The target was a phosphotyrosine protein phosphatase I domain-containing protein from Chlorobiales: MKRSILFLCTANAIRSQIAHALLESLSADFVVYSAGVTPVRTIDKLTFQTLREIGVDISSHRTSDIEEFRHVTLDILITMSATAYRDCPRWLYENEQLICGHWGFEDISGRGAARFRELRDHIMLHLRAFLAEYRPELSRDELAALVRKFTR

The starting binder was a nanobody, numbered here sequentially along its chain: QVQLVESGGGLVQPGGSLRLSCAASGITFSGATMGWYRQAPGKQRELVARSLYRGPARYADSVKGRFTISRDNDKSTVYLQMNSLKPEDTAVYYCNIIAYDEGSDRVVTSWGQGTQVTVSS

In silico complex, binder last:
């Protein structure tokens, strides 16, 4: 059975979209979602461009509001920005079954393609390190410990 | 370039009211998410209210029922009506925008300079 994971950042236009796309490309073991606490209408052009440069196509992705997930069963929540961590809805952190982690990355909105490539590659390395230790057979407690081990 | 100008702060007695304004320029306002944050001395900046580009407004628990965010897209302005003010509401209030800029196809984030609200007898 696949575990579900949601990447949450501020606008769902850069960081959480990159993590979403890269995890889907790296592993078949997850149902992957992404959202923002304050979503914008459209994904940043450089998010599309820098993922396309490594053969990852997210033309089907859209920005989503975290409130759209109230009725979705989630196994893992990863916050990727300080704002997402602080503004995370109460209904998420009151869910005792939800495994929560914080994998914070720098806000690079407004920056150029070189910075987007650096962020993409940094997220890729982080996800690869997590996946190298992940097994579908992990218990909930083991998985929670693993998610928290990768806190940044 | 996105520019944000807050106004409407001041000194008020407990129980009083103030209305903050934040005027935006250099962006398509109707597609933007706007918010009010506040920062008291020695504390981190915290969310007060958001006017999302879609869906209902959202509020911090500490201000629900007392504060109301609204927007006027024709004037590119977001407002914060603050009623039943308490000494704990004393802070610098900042306007924030997060938006997709169609001219550059890029997401932009901007903050205002802040406006002081002081609630004191």
């Amino acid at each position: 059975m696949k575990r579900s994971i949601l990447f949450l950042c501020t606008a769902n236009a850069i960081r959480s979209q990159i993590a979403h796309a890269l995890l889907e490309s790296l592993s078949a073991d997850f149902v992957v979602y992404s959202a923002g606490v304050t979503p914008v209408r459209t994904i940043d052009k450089l998010t599309f461009q820098t993922l396309r440069e490594i053969g990852v196509d997210i033309s089907s992705h859209r920005t989503s509001d975290i409130e759209e997930f109230r009725h979705v069963t989630l196994d893992i929540l990863i916050t990727m920005s300080a704002t997402a961590y602080r503004d995370c809805p109460r209904w998420l952190y009151e869910n005792e079954q939800l495994i929560c982690g914080h994998w914070g990355f720098e806000d690079i909105s407004g920056r150029g393609a070189a910075r987007f490539r650096e962020l993409r590659d940094h997220i890729m390395l982080h996800l690869r390190a997590f996946l190298a230790e992940y097994r579908p057979e992990l218990s909930r407690d083991e998985l929670a410990a693993l998610v928290r081990k990768f806190t940044r | 370039q996105v520019q944000l100008v807050e106004s409407g702060g001041g000194l008020v007695q407990p129980g009083g009211s103030l209305r903050l304004s934040c005027a935006a320029s250099g962006i398509t306002f109707s597609g933007a998410t706007m918010g009010w944050y506040r920062q008291a001395p020695g504390k981190q900046r915290e969310l007060v209210a958001r006017s999302l580009y879609r869906g209902p407004a959202r509020y911090a628990d500490s201000v629900k029922g007392r504060f109301t965010i609204s927007r006027d897209n024709d004037k590119s302005t977001v407002y914060l009506q603050m009623n039943s003010l308490k000494p704990e509401d004393t802070a610098v209030y900042y306007c924030n925008i997060i938006a997709y800029d169609e001219g550059s196809d890029r997401v932009v984030t901007s903050w205002g300079q802040g406006t002081q609200v002081t609630v004191s007898s």

The site centered on the target's loop from Val37 to Asp44, flanked by helical residues including Lys45, Leu46, Asp87 and Arg90 and by loops around Ala13, Asp65 and Arg111. All three of the nanobody's CDR loops and part of its framework met this surface. Every structure and binding outcome described here was computed, and none was measured. Each mutant was made from, and compared with, the best design so far, called the template.

## Mutant 1: V107I

V107I, in CDR3, lowered predicted affinity. Val107 had rested against the target's Ala13, Val40 and Asp44, with its backbone hydrogen-bonded to Asp44. Isoleucine adds just one carbon, yet the mutant could not be placed reliably on the target, hinting at little spare room. The template was retained.

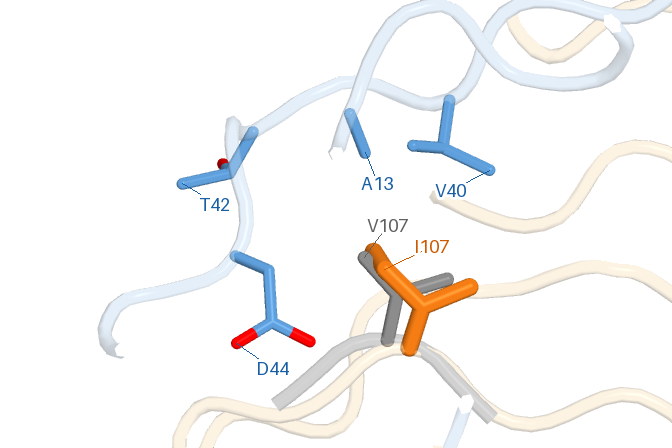
V107I near target Ala13, Val40 and Asp44, with the old side chain gray, the new one orange and target residues blue. In every panel, a dashed line is a polar contact in that particular model; the text goes by what most predictions agree on, which may be fewer bonds.

## Mutant 2: R50L

With R50L in CDR2, the nanobody was predicted to bind better. Arg50 had touched target Thr38 and formed a salt bridge with Asp87. Leucine kept only the Thr38 contact, and binder Arg54 also lost its bridge to target Glu68. A compact nonpolar group may have suited the threonine's methyl better than a long charge that is costly to strip of water. This became the template.

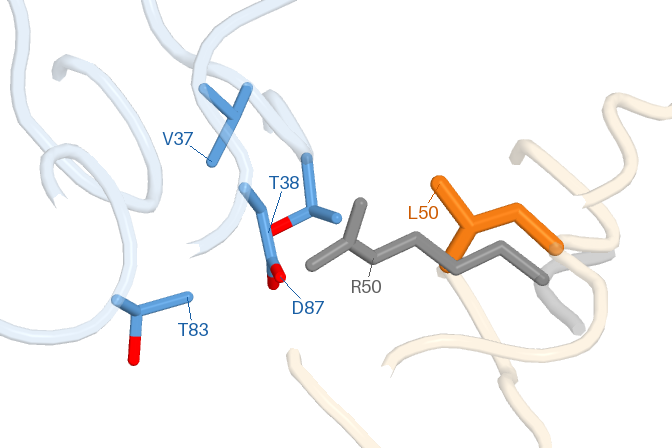
R50L with target Val37, Thr38 and Asp87.

## Mutant 3: L50R and R106K

Combining L50R with R106K in CDR3 made binding far less likely, by the model. Leu50 had contacted target Thr38. Arg106 had lain along target Asp44, Lys45 and Leu46, pairing with Asp44 and hydrogen-bonding to the Arg111 backbone. No dependable complex emerged, and the pair was dropped. Since arginine at 50 had allowed docking before, suspicion fell on the lysine, though this mutant could not separate them.

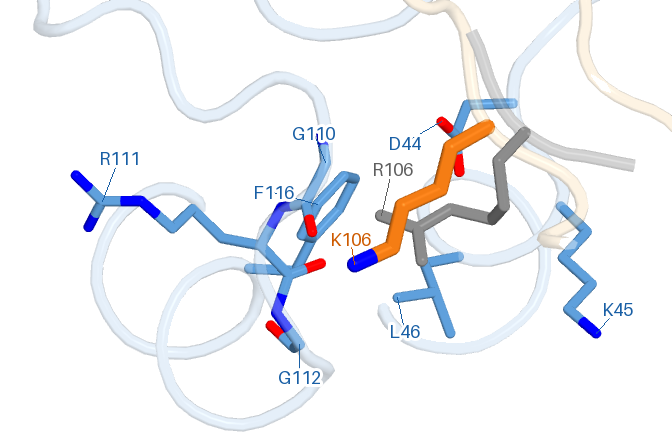
R106K laid onto the earlier design's pose, near target Asp44, Leu46 and Arg111.

## Mutant 4: S104I

S104I left predicted affinity about the same. Serine and isoleucine at this CDR3 position both merely grazed target Lys45, so the added hydrophobic surface apparently found nothing to cover. Ser104 stayed.

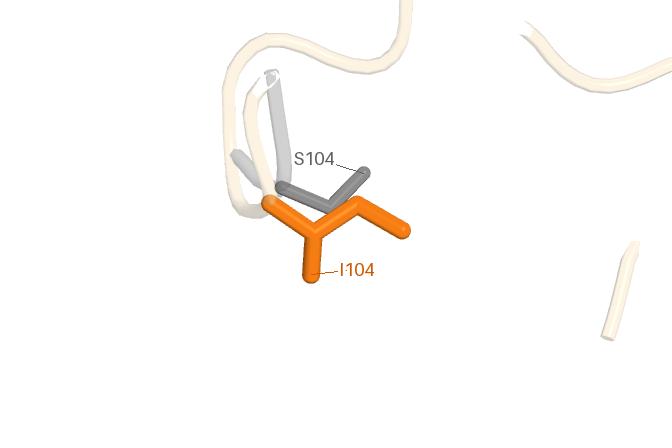
S104I, with no target residue near enough to be drawn.

## Mutant 5: V107I

Tried on the Leu50 template, V107I was predicted to bind worse and was not kept. Isoleucine reproduced valine's contacts with target Ala13, Val40 and Asp44. Elsewhere, binder Arg54 and Asp105 gained salt bridges to target Glu68 and Lys45, and Arg106 reached target Gly110. These contacts did not explain the decline, although crowding remained plausible.

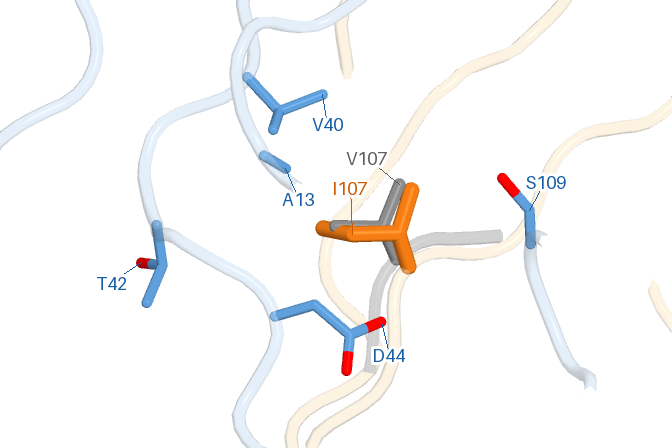
V107I among target Ala13, Val40, Asp44 and Ser109.

## Mutant 6: I98L

Predicted affinity was lower for I98L, in CDR3. Ile98 had leaned on target Val40, whereas leucine also reached Ala11 and Thr38. Meanwhile, binder Thr33 lost its packing against Thr38. Moving the side chain's branch outward may thus have displaced a useful neighbor. The template kept isoleucine.

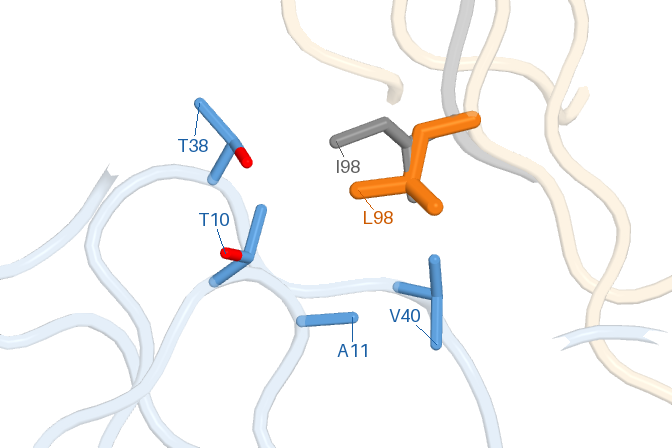
I98L facing target Ala11, Thr38 and Val40.

## Mutant 7: Y100N

The CDR3 mutation Y100N raised predicted affinity. Tyrosine had simply rested on target Thr42. Asparagine touched both Val40 and Thr42, and hydrogen-bonded to the backbone of Arg41 and Thr42 and to the Thr42 side chain. A short amide, able to donate and accept hydrogen bonds, seemed well matched to this loop's exposed polar groups. Although binder Arg58 lost contact with target Glu67, the mutant became the template.

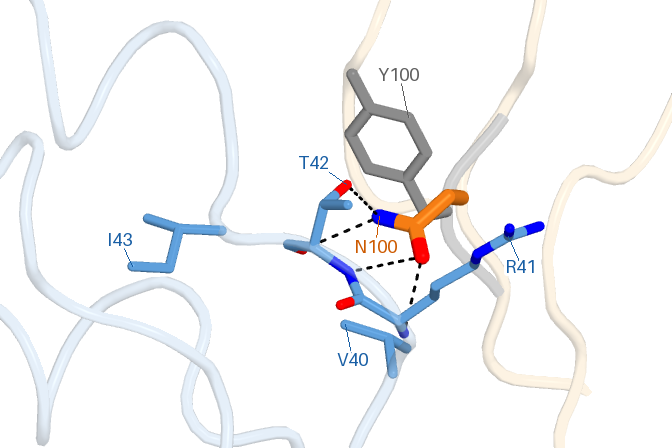
Y100N beside target Val40, Arg41 and Thr42.

## Mutant 8: R106F

R106F was predicted to bind far worse, and Arg106 remained. Phenylalanine offered a nonpolar surface for target Leu46, but could replace neither arginine's salt bridge to Asp44 nor its hydrogen bond to the Arg111 backbone. The mutant's position on the target was left uncertain, plausibly for want of these polar anchors.

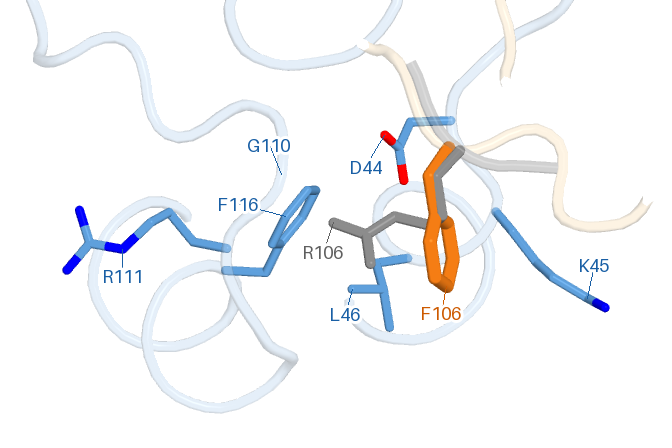
R106F near target Asp44, Leu46 and Arg111.

## Mutant 9: S30Y and Y53I

Together, S30Y in CDR1 and Y53I in CDR2 made binding more likely, by the model. Ser30 had only brushed target Arg41. The longer tyrosine lay against Arg41 and Thr42 and hydrogen-bonded to both, using its own backbone for Arg41. Ile53 retained contact with target Val40 and Arg41 but gave up Pro39, while binder Arg54 gained a hydrogen bond to the target's Thr63 backbone. Both mutations entered the template, their separate contributions unresolved.

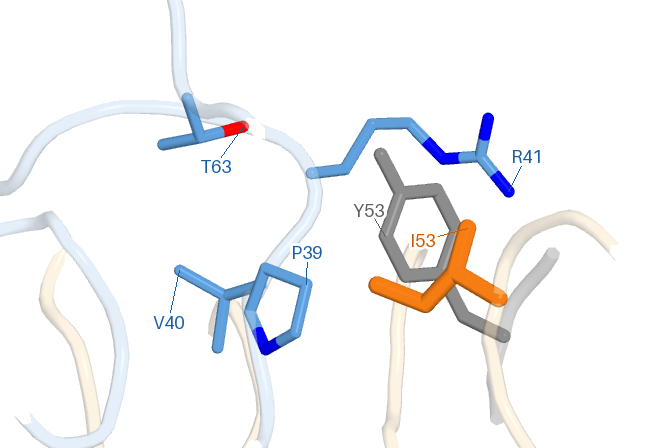
Y53I with target Pro39, Val40 and Arg41.

## Mutant 10: R106K

On its own, R106K sharply lowered predicted affinity, and it was discarded. The charge was conserved, yet no credible pose was found. Arginine's broad guanidinium group had engaged both target Asp44 and the Arg111 backbone, a span that lysine's single amino group probably could not cover.

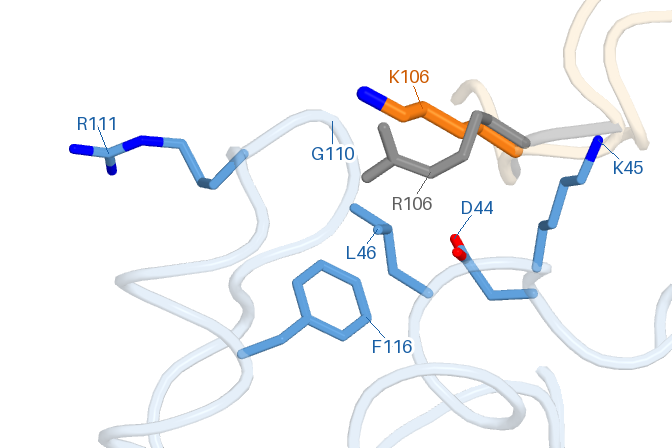
R106K among target Asp44, Leu46 and Arg111.

## Mutant 11: I53L and R106P

The pairing of I53L and R106P was far less likely to bind, by the model, and the template stood. Ile53 had contacted target Val40 and Arg41, but the mutant yielded no trustworthy complex for comparison. Proline removed the group that held target Asp44 and Arg111, and it also constrains the backbone. That was the likelier cause, although leucine's effect was not isolated.

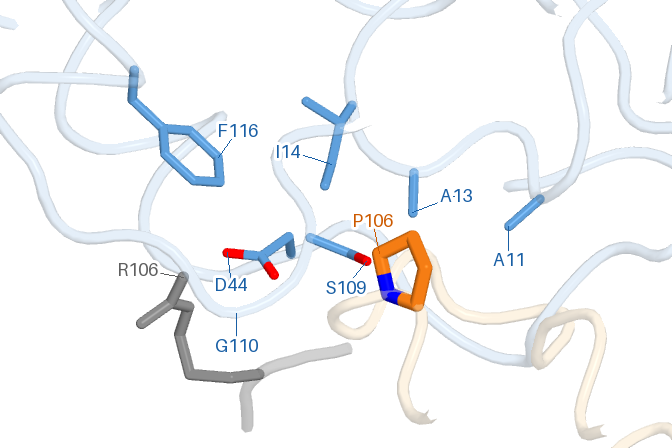
R106P laid onto the earlier design's pose, near target Ala13, Asp44 and Phe116.

## Mutant 12: R58N

Predicted affinity fell steeply with R58N, in CDR2. Arg58 had linked the target's Val37 backbone, through a hydrogen bond, with Asp65, through a salt bridge. Asparagine, shorter and neutral, presumably could not do both, and the mutant had no well-defined pose. Arginine was retained.

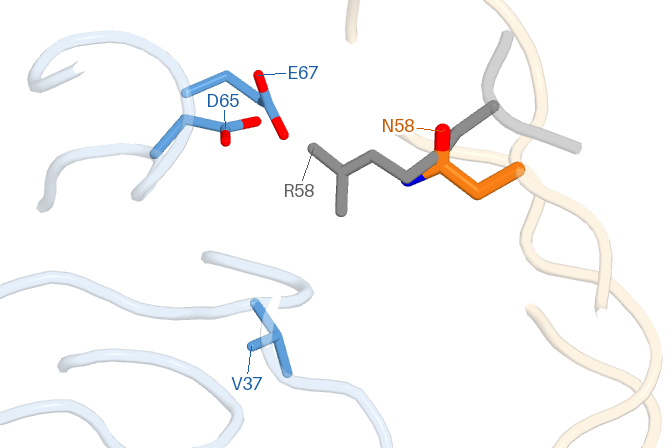
R58N near target Val37, Asp65 and Glu67.

## Mutant 13: L52I

L52I, also in CDR2, was predicted to bind worse. Leucine had lightly touched target Val37 and Asp65, and isoleucine skimmed only Asp65. Binder Arg54 gained a hydrogen bond to target Thr63. Such small shifts gave no clear explanation, and Leu52 stayed.

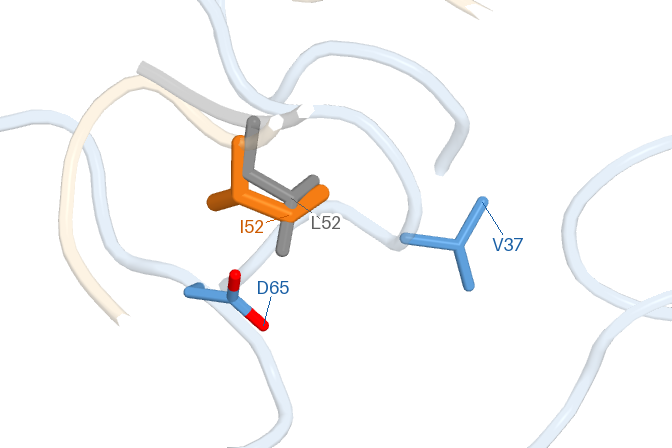
L52I beside target Val37 and Asp65.

## Mutant 14: R54G and V107I

R54G in CDR2, together with V107I, gave much lower predicted affinity. Arg54 had hydrogen-bonded to the target's Thr63 backbone while sitting near the like charges of Arg41 and Arg62. Glycine removed bond and repulsion alike, and may have loosened the loop. Isoleucine again enlarged the residue against target Val40 and Asp44. With no reliable structure, the loss could not be apportioned, and neither mutation was kept.

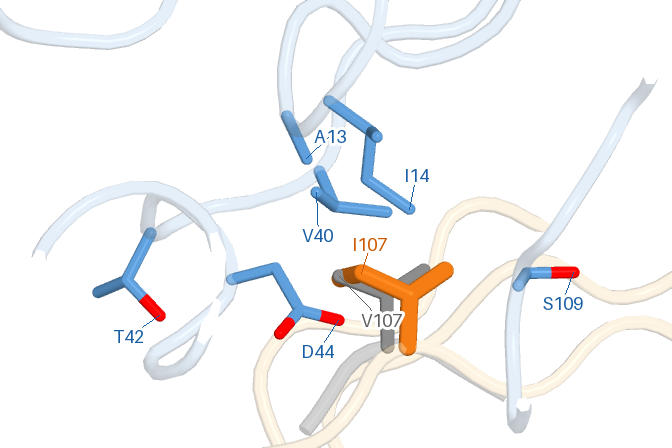
V107I near target Ala13, Val40, Thr42 and Asp44.

## Mutant 15: I53Y

After the reversion I53Y, the nanobody was predicted to bind better, and this became the template. Tyrosine regained target Pro39 alongside Val40 and Arg41, consistent with the affinity of aromatic rings for proline. Binder Tyr30 lost its backbone hydrogen bond to target Arg41, and Arg54 lost its bond to the Thr63 backbone. The result also suggested that S30Y had supplied the gain in mutant 9.

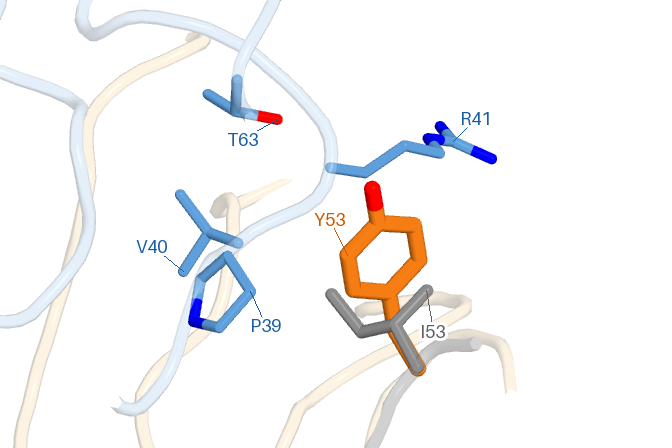
I53Y against target Pro39, Val40 and Arg41.

## Mutant 16: E102D and S104L

The CDR3 mutations E102D and S104L jointly made binding far less likely, by the model. Glu102 had no consistent partner, whereas aspartate formed a salt bridge with target Arg41. Leu104, like serine, scarcely met target Lys45, and binder Gln44 gained contact with target Arg86. Nothing in these contacts accounted for so large a drop. The template was unchanged.

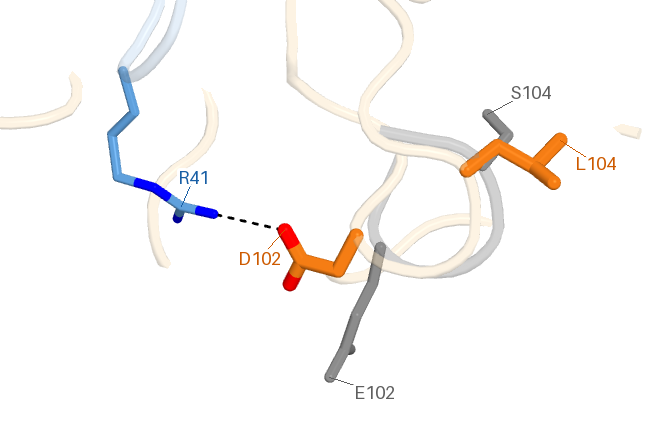
S104L and E102D with target Arg41.

## Mutant 17: T33N

With T33N in CDR1, predicted affinity was essentially unchanged. Threonine had pressed against target Thr38 and hydrogen-bonded to the Pro39 backbone. Asparagine exchanged that packing for a bond to the Thr38 backbone, keeping the one to Pro39. Binder Leu47 and Leu52 gained contact with target Asp87 and Thr38, respectively, while Tyr53 lost Pro39. The changes apparently balanced, and Thr33 stayed.

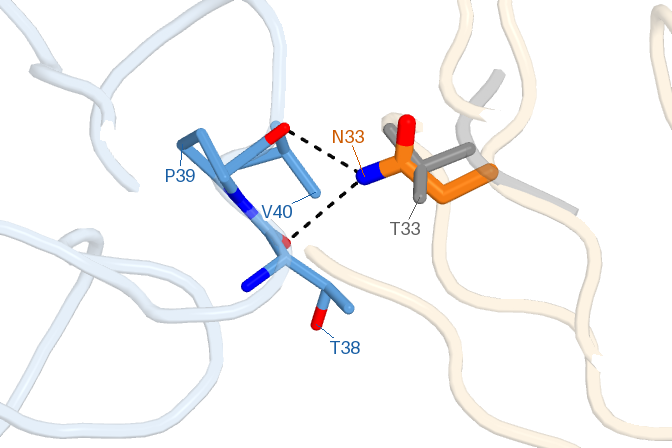
T33N beside target Thr38, Pro39 and Val40.

## The final design

Mutant 15 was the best overall, carrying S30Y, R50L and Y100N. Its interface was modelled with confidence, and it was predicted to bind far better than the starting nanobody.

Its sequence was: QVQLVESGGGLVQPGGSLRLSCAASGITFYGATMGWYRQAPGKQRELVALSLYRGPARYADSVKGRFTISRDNDKSTVYLQMNSLKPEDTAVYYCNIIANDEGSDRVVTSWGQGTQVTVSS

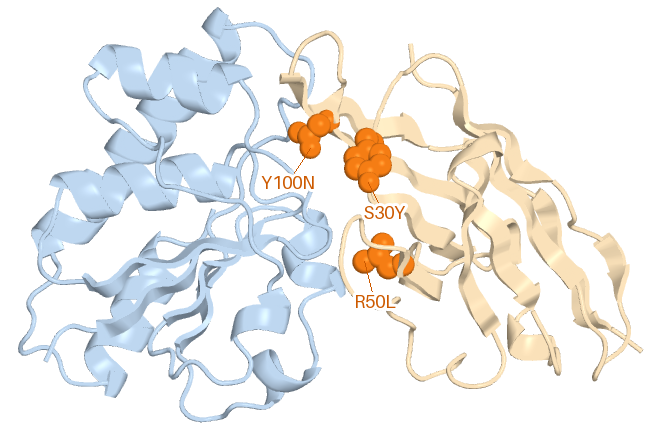
The final complex, with the target pale blue, the binder pale orange and side chains that differ from the start as orange spheres.

## What the target asked of a binder

The predictions favored arginine at binder positions 106 and 58, each joining a target aspartate (Asp44 or Asp65) to a backbone group. Along the target's central loop, they favored nonpolar leucine at 50 against Thr38, an aromatic ring at 53 over Pro39 to Arg41, and a small amide at 100 to hydrogen-bond with Arg41 and Thr42. Tyrosine at 30 appeared helpful, although it was not among the final design's main contacts. Position 33 accepted threonine or asparagine, both bonding to the Pro39 backbone. Binder Asp61 and Asp105, never varied, held target Arg90 and Lys45.

The predictions argued against replacing either anchoring arginine, even with lysine at 106, and against enlarging Val107 or shifting the branch of Ile98 or Leu52. Hydrophobic bulk at 104 offered no evident benefit. Extra salt bridges were a poor guide, since they appeared in mutants predicted to bind worse and were lost in one predicted to bind better.